The target is the IIA subunit of a glucose-subfamily phosphotransferase system (PTS) from Eubacteriales, or possibly one domain of it. The binder is a 63-residue minibinder.

Target sequence: MFHFGRKKSEPARVVATQTGKAVALSDVPDEAFAQKMLGDGVAILPSEGTVVSPVEGEIVEVLDSLHAYGIHTKDGLDILVHIGINTVELKGEGFKAFVKVGDQVKAGDKLAEVDLALLKEKGFPAYTPIIITNSDAVKSMETTLGDTKAGETVVLTYQV

Starting binder sequence: MKPFKILYYMKKKGLKSIDIIEILFVLFKRRRKNESEKEEFKELLKDVFPDFNEKVEELIKKL

A model of the two together, with the target as the first chain:
């Protein structure tokens, strides 16, 4: 009976998807994301168009417009990376995918490239939510806001 | 069922987001469901997102 007080697993780390600035979900100009209707997380306001995986896992979704990616982690979480706001309406214009469903990725592996100048020209906000869609499976979560470097800066930690 | 809860909440609050329609469809498609649940989901999508009828119909064809 010596399992009482067993150490918890170290917190899992979520790194920035893009170089830019990590902001609260409440700053995202879309009420569904801002009110955490799809889950809890953080968002990146990017300064560069390269998008990398925030976690290690399997690609389980690449949406037809190439603007959103689902990653399933080994600890059973479903991570949504949604590039920009209303960007499904671009129908793939300005996006290039570097992964497909079934691919295994490490944190920092390239997912996509987005043309930020095109988003700005057409009036699409570039805020990029990183959402744990099954966040009720998470016991604790902590975000870290501020300047980010893609694939390097930890923006969220969690424990299952 | 999380997709149904989100849809009912969006209906009650009048919230609209084209991004969320596609994500809700993905979440629903992953679950096991019967024909009654499929019909309920289709009708609720149409009810909640009447301004996005073309997108909703496109997604429904994939069920």
């Amino acid at each position: 009976m010596f399992h009482f007080g067993r150490k918890k697993s170290e917190p899992a780390r979520v790194v920035a998807t893009q170089t830019g600035k990590a902001v609260a979900l409440s700053d995202v100009p879309d009420e569904a994301f801002a009110q955490k209707m799809l889950g809890d997380g953080v968002a990146i306001l990017p300064s560069e168009g390269t998008v990398v995986s925030p976690v290690e896992g399997e690609i389980v979704e690449v949406l037809d417009s190439l603007h959103a990616y689902g990653i399933h982690t080994k600890d059973g979480l479903d991570i949504l990376v949604h590039i920009g706001i209303n960007t499904v309406e671009l129908k793939g214009e300005g996006f290039k995918a570097f992964v497909k469903v079934g691919d295994q990725v490490k944190a920092g592996d390239k997912l996509a490239e987005v043309d930020l100048a095109l988003l700005k020209e057409k009036g699409f906000p570039a805020y990029t939510p990183i959402i744990i869609t099954n966040s009720d499976a998470v016991k604790s979560m902590e975000t870290t806001l501020g300047d980010t470097k893609a694939g390097e800066t930890v923006v969220l930690t969690y424990q299952v | 069922m999380k997709p149904f809860k989100i849809l009912y909440y969006m209906k009650k609050k009048g919230l609209k987001s084209i991004d969320i329609i596609e994500i809700l469809f993905v979440l629903f498609k992953r679950r096991r469901k019967n024909e009654s649940e499929k019909e309920e989901f289709k009708e609720l999508l149409k009810d909640v997102f009447p301004d996005f009828n073309e997108k909703v119909e496109e997604l429904i064809k994939k069920l």

The target's site combines hydrophobic residues (Phe33, Met37, Leu38, Leu63, Leu80, Val88), histidines (His67, His72, His82) and acidic residues (Asp30, Glu61, Asp64, Asp78). The binder meets it mainly through helix 2. All structures and binding outcomes here are computed rather than measured. Each mutant of the binder is compared with the parent, the best design up to that point.

## Mutant 1

Judged against the parent, Ile20Val/Ile23Ala/Val26Phe/Lys55Glu has a firmer predicted hold on the target. Binder Val26 packs only on target Glu61, whereas Phe26 also reaches Val60, Gly70, Asp78, Leu80 and Thr133. Binder Ala23 keeps target Leu38 but gives up Phe33, Leu80 and His82, and Val20 keeps only target Ala32. The ring's broader coverage may outweigh these losses, although no mutation is tested alone. This mutant becomes the parent.

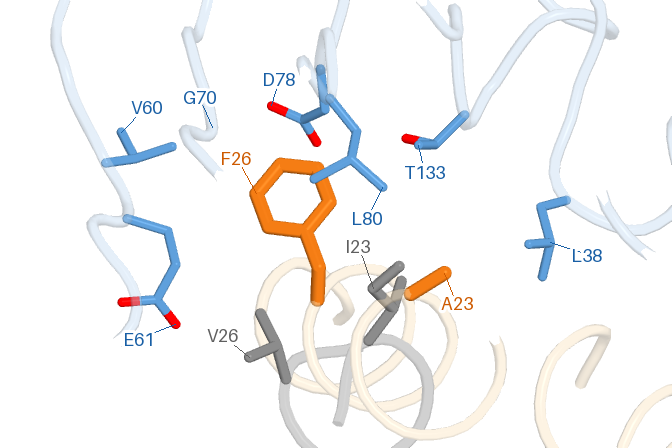
Val26Phe and Ile23Ala, with old side chains in gray, new ones in orange, and target residues including Leu38, Glu61 and Leu80 in blue. Throughout, dashed lines are the polar contacts of just the one model drawn; the text goes by what most predictions agree on, which may be fewer bonds.

## Mutant 2

Ile6Met/Asp19Ser/Phe25Leu is predicted to bind more weakly than the parent. Binder Ser19 loses the aspartate's hydrogen bond to target His82 and its packing on Ile85, while Leu25 loses target Leu63. Met6 adds contact with target Leu38, apparently too little to compensate.

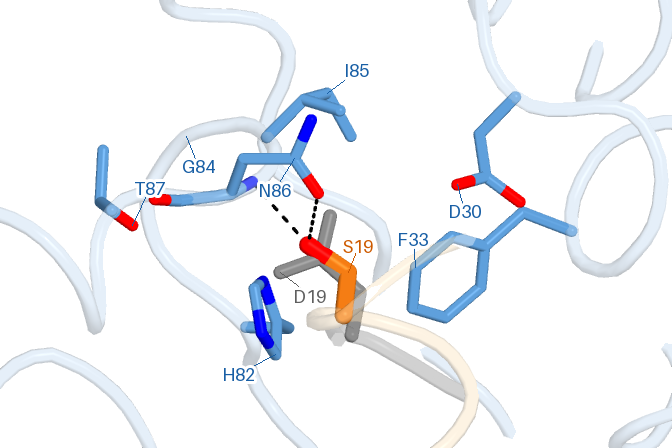
Asp19Ser beside target Asp30, His82 and Asn86.

## Mutant 3

Asp19Gln/Phe25Met/Phe26Trp likely disfavors complex formation in the model. Binder Gln19 trades a hydrogen bond to target His82 for one to Asp30, and Met25 leaves target Leu63. Trp26 covers the same residues as phenylalanine, so the larger ring adds no reach.

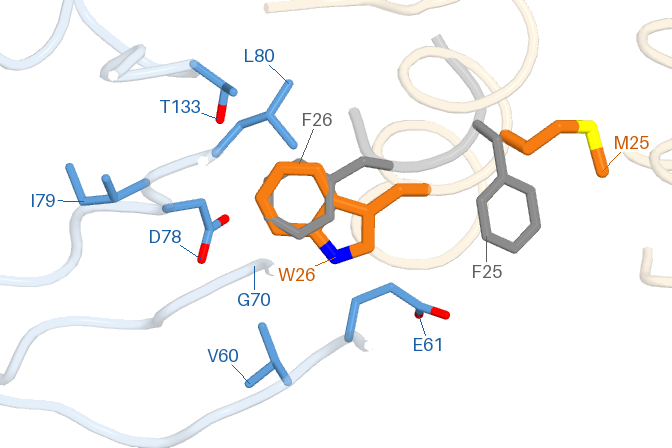
Phe26Trp and Phe25Met near target Val60, Glu61 and Leu80.

## Mutant 4

Relative to the parent, Tyr9Met/Phe26Thr/Lys62Arg has a far looser predicted hold. No reliable binding arrangement emerges, so new contacts cannot be assigned. In the parent, binder Tyr9 packs on target Met37 and Lys62 forms a salt bridge with target Asp64, but removal of the widely packed Phe26 ring is the likeliest cause.

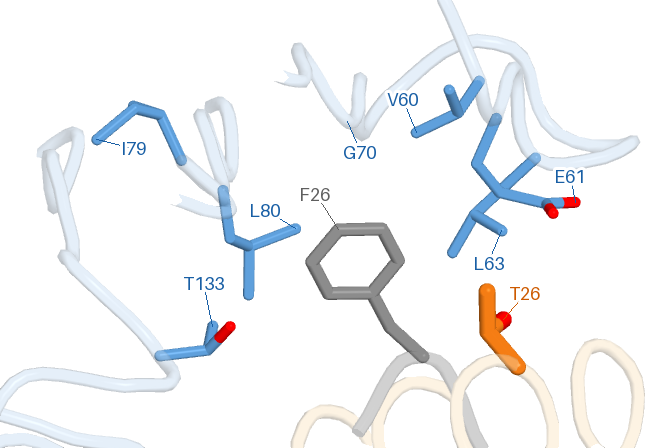
Phe26Thr with target Val60, Glu61 and Leu80.

## Mutant 5

Leu15Val/Val20Ala is predicted to bind more tightly than the parent and replaces it. Binder residue 15, in a loop, shifts from target Glu31 to Met37, a better partner for a hydrophobic side chain. Ala20 only grazes target Ala32, while binder Met10 gains target Leu38 and Ile6 loses Met37. The smaller side chains may let this region settle more favorably.

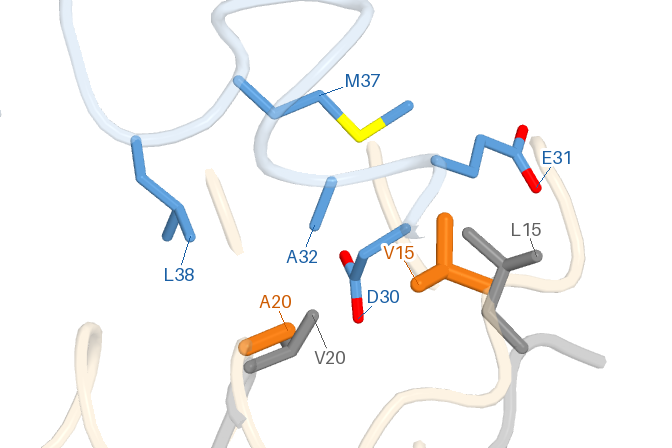
Leu15Val and Val20Ala near target Glu31, Ala32 and Met37.

## Mutant 6

Asp19Asn/Leu24Tyr/Phe26Met/Arg30Lys is expected to disfavor complex formation. Binder Asn19 gains a hydrogen bond to target Asp30, and Tyr24 stays on target Leu38. However, Met26 loses target Val60, Gly70, Asp78 and Thr133. Lys30 keeps the salt bridge to target Asp78 but lacks arginine's hydrogen bond to His72 and packing on Val60. These losses plausibly dominate.

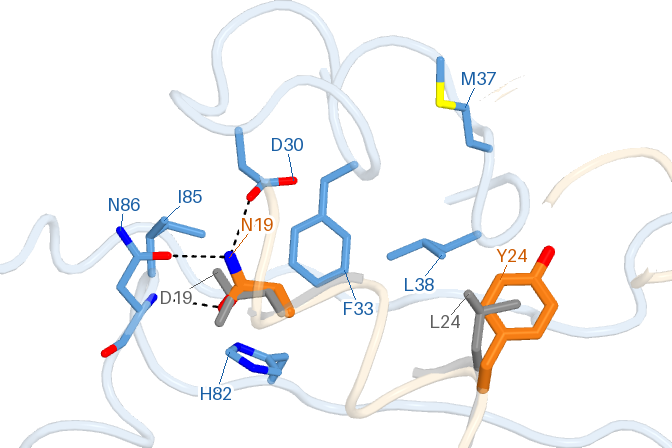
Asp19Asn and Leu24Tyr with target Asp30, Leu38 and His82.

## Mutant 7

Against the parent, Lys2Leu/Met10Leu/Ala23Gly/Phe25Leu has a looser modelled hold. Binder Met10 spans target Met37 and Leu38, but Leu10 reaches only Met37. Gly23 makes only faint contact with target Leu38 and may also destabilize helix 2. Binder positions 2 and 25 lose marginal contacts.

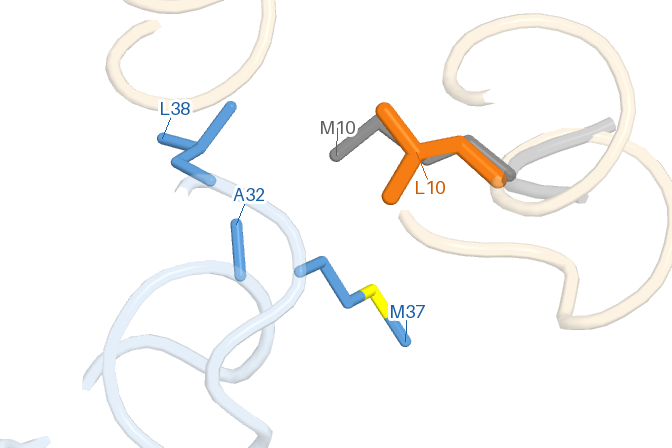
Met10Leu beside target Met37 and Leu38.

## Mutant 8

Ile18Leu is predicted to bind more weakly than the parent. Binder Ile18 packs on target Asn86 and Val88, whereas leucine retains only Val88. Since the two are the same size, isoleucine's branching near the backbone probably suits this surface better.

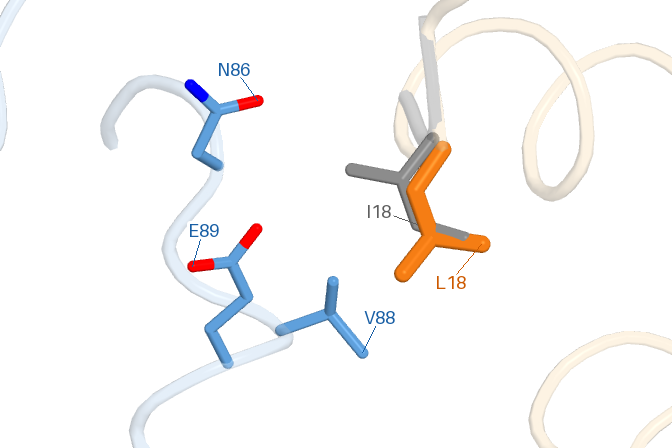
Ile18Leu with target Asn86, Val88 and Glu89.

## Mutant 9

Glu22Gln/Arg30Leu is predicted to strongly disfavor complex formation. Binder Gln22 loses glutamate's hydrogen bonds to target His67 and His82. Leu30 still packs on target Val60 and Asp78 but forms neither the salt bridge nor the hydrogen bond to His72. Binder Phe26 also loses part of its packing, suggesting that these polar contacts help seat the helix.

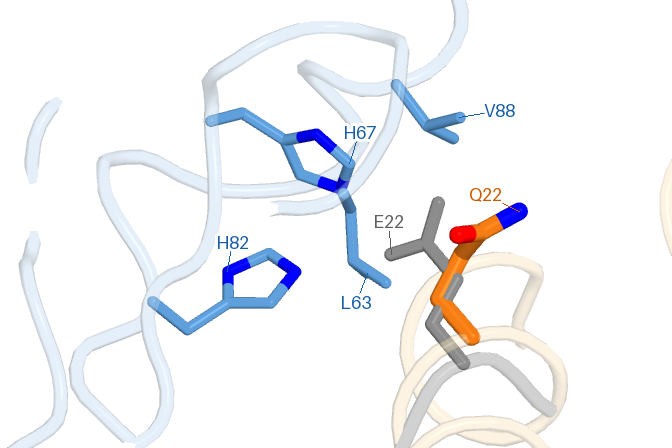
Glu22Gln near target His67 and His82.

## Mutant 10

Compared with the parent, Ile6His/Asp19Val/Glu22Trp has a much looser predicted hold, and its placement on the target is uncertain. Binder Asp19 and Glu22 both hydrogen-bond to target His82 in the parent. Valine and tryptophan are unlikely to reproduce those bonds, and tryptophan may also crowd the site.

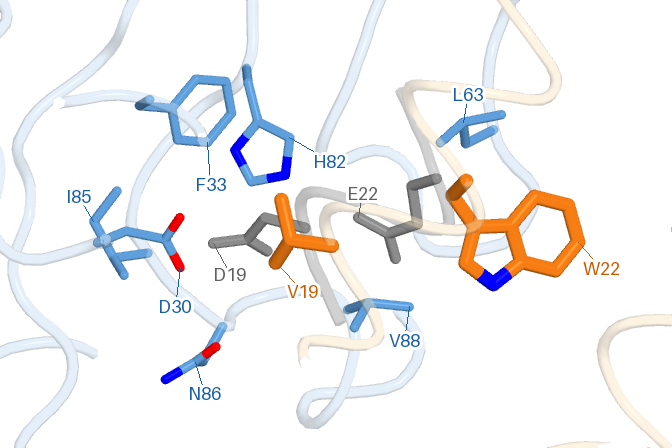
Asp19Val and Glu22Trp with target Phe33, His82 and Asn86.

## Mutant 11

Phe26Asn is predicted to bind far more weakly than the parent. Binder Asn26 touches only target Glu61 and Leu63, abandoning Val60, Gly70, Asp78, Leu80 and Thr133. This single mutation isolates position 26, and suggests that a small polar side chain cannot replace the ring's broad packing.

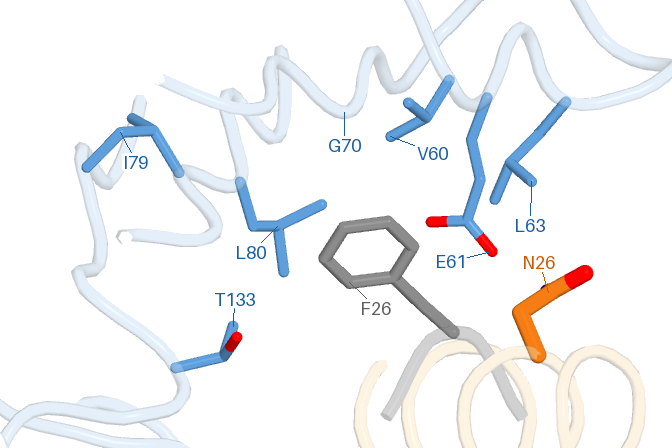
Phe26Asn near target Val60, Glu61, Leu63 and Leu80.

## Mutant 12

Asp19Asn likely favors complex formation in the model and is carried forward. Binder Asp19 sits close to target Asp30, where like charges repel. The similarly sized, neutral asparagine instead hydrogen-bonds to Asp30 and keeps the bond to the target's Asn86 backbone, though not that to His82. Relief of the repulsion probably explains the gain, which the other mutations in mutant 6 may have masked.

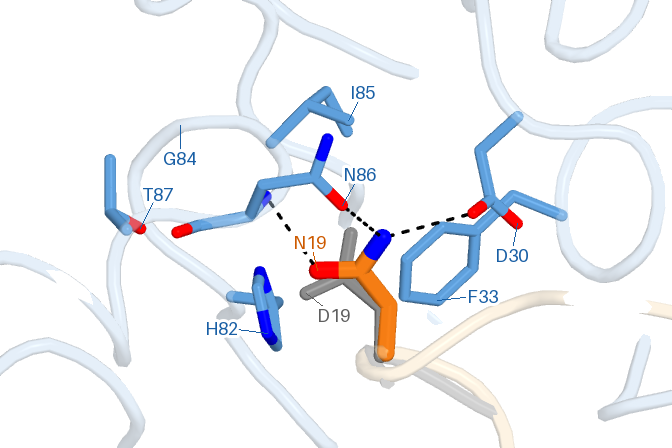
Asp19Asn beside target Asp30, His82 and Asn86.

## Mutant 13

Judged against the parent, Asn19Tyr/Glu22Ser/Phe26Thr/Arg30Ala has a far looser predicted hold. No dependable complex is obtained. The mutations replace helix 2's main hydrogen-bonding residues, its salt bridge to target Asp78 and its most widely packed ring at once, so their effects cannot be separated.

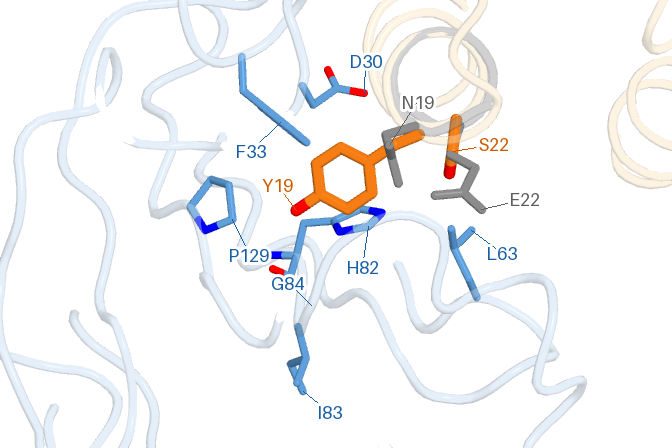
Asn19Tyr and Glu22Ser, overlaid on the parent's pose, with target Asp30, Phe33 and His82.

## Mutant 14

Met10Ile/Glu22Asp/Ile60Ala is predicted to bind more weakly than the parent. Binder Ile10 loses target Leu38, while Asp22 keeps the hydrogen bonds to target His67 and His82. Binder position 60 has no stable target contact, so any effect there is presumably on the binder's fold. The contacts do not identify a clear cause.

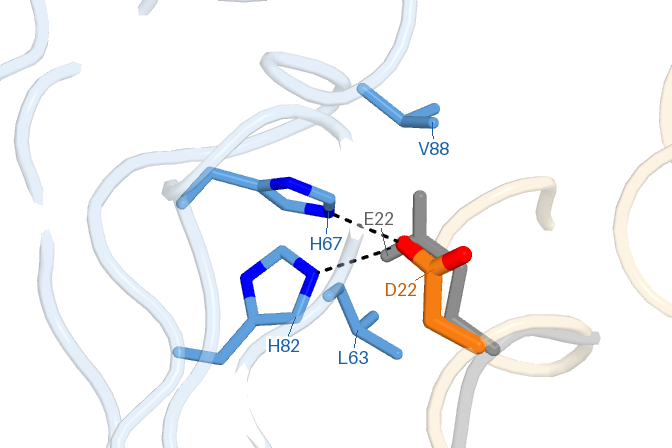
Glu22Asp with target Leu63, His67 and His82.

## Mutant 15

Lys2Arg/Glu22Asp/Leu27Ile is expected to favor complex formation and becomes the parent. Binder Asp22 hydrogen-bonds to target His67 but no longer to His82, Ile27 stays on target Thr133, and Arg2 makes no lasting contact. Packing improves nearby, with binder Ile18, Asn19 and Leu24 gaining target Glu89, Ile85 and Leu38, respectively. Helix 2 may sit better, but no single mutation can be credited.

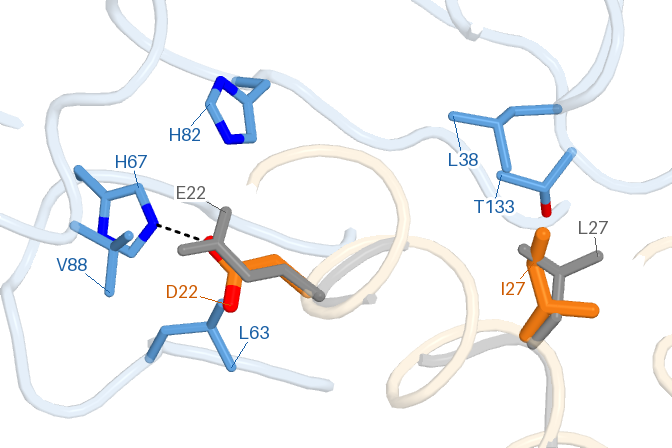
Glu22Asp and Leu27Ile near target His67, His82 and Thr133.

## Mutant 16

Relative to the parent, Lys16Val/Ala23Leu/Glu55Met has a much looser modelled hold. Binder Leu23 extends from target Leu38 to Phe33, Leu80 and Ile131, Met55 packs on target Val88, and Val16 loses a faint contact with target Glu31. The added contacts do not explain the decline. Crowding at position 23 is possible, consistent with the earlier gain when alanine replaced isoleucine alongside other mutations.

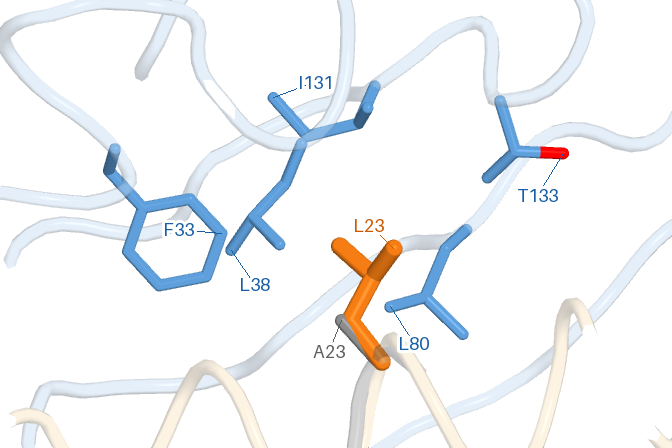
Ala23Leu with target Phe33, Leu38, Leu80 and Ile131.

## Mutant 17

Met10Ile/Glu43Lys and the parent are predicted to bind about equally, and the parent is kept. Binder Ile10 loses target Leu38 and only brushes Met37, but binder Lys13 and Ala20 gain Met37 and Leu38, respectively, which may compensate. Binder position 43 lies off the interface.

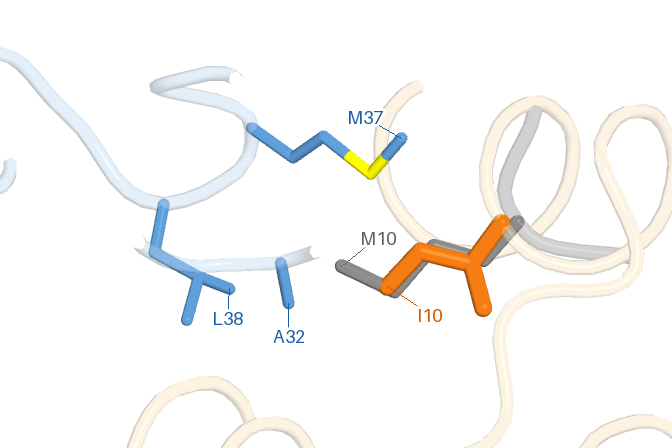
Met10Ile near target Ala32, Met37 and Leu38.

## Mutant 18

Phe26Ile/Phe28Gly/Asn53Leu likely disfavors complex formation in the model. Like asparagine, binder Ile26 reaches only target Glu61 and Leu63, suggesting that hydrophobicity alone is insufficient here. Binder positions 28 and 53 make no stable target contact, although glycine may weaken helix 2. A new salt bridge from binder Arg31 to target Asp78 does not offset the decline.

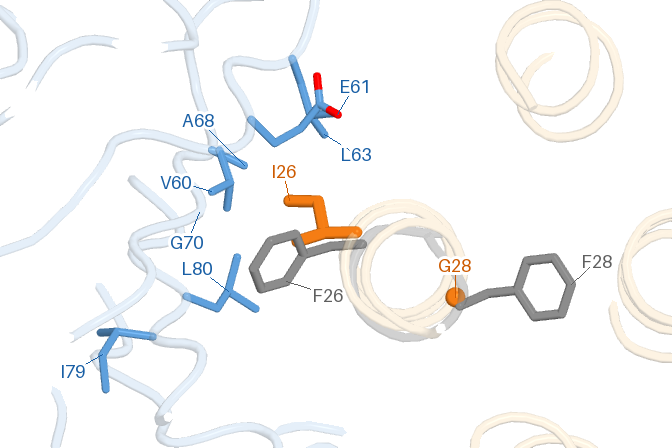
Phe26Ile and Phe28Gly with target Glu61, Leu63 and Leu80.

## Mutant 19

Against the parent, Ile27Val has a predicted hold that is neither firmer nor looser, and the parent is kept. Both binder side chains pack on target Thr133, so isoleucine's extra carbon appears dispensable.

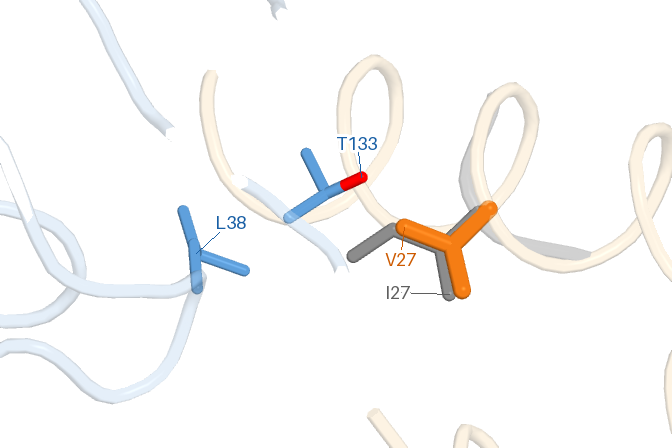
Ile27Val beside target Leu38 and Thr133.

## Final design and site requirements

The best design is mutant 15, which has a confidently modelled interface and is predicted to bind far better than the starting binder. It carries Lys2Arg/Leu15Val/Asp19Asn/Ile20Ala/Glu22Asp/Ile23Ala/Val26Phe/Leu27Ile/Lys55Glu.

Final binder sequence: MRPFKILYYMKKKGVKSINAIDALFFIFKRRRKNESEKEEFKELLKDVFPDFNEEVEELIKKL

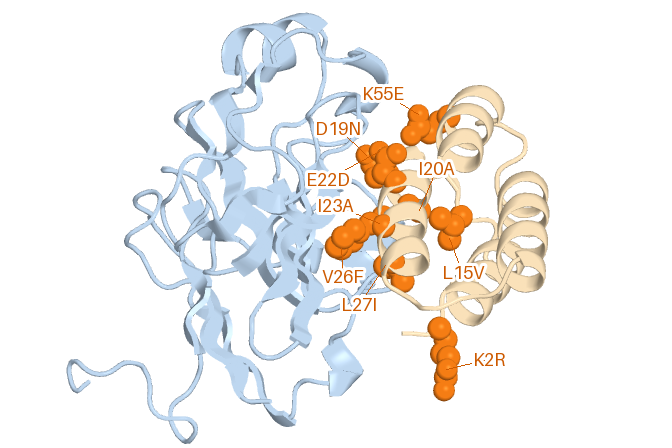
The final complex, with the target in pale blue, the binder in pale orange and side chains that differ from the start as orange spheres.

The predictions favor an interface carried by binder helix 2. Single mutations support phenylalanine at 26 over target Val60, Gly70 and Leu80, neutral asparagine at 19 beside target Asp30, and isoleucine at 18 against target Asn86 and Val88. Position 27 accepts isoleucine or valine.

Combined mutations, which give less direct evidence, favor an acidic residue at binder position 22 for target His67, arginine at 30 for target Asp78 and His72, and alanine at 20 and 23. The better designs also retain binder Phe25 near target Leu63 and hydrophobic residues at 9, 10 and 15 around target Met37.

The predictions argue against a negative charge facing target Asp30 and against small or non-aromatic side chains at binder position 26. More tentatively, they disfavor added bulk at 23 and removal of the charges at 22 and 30.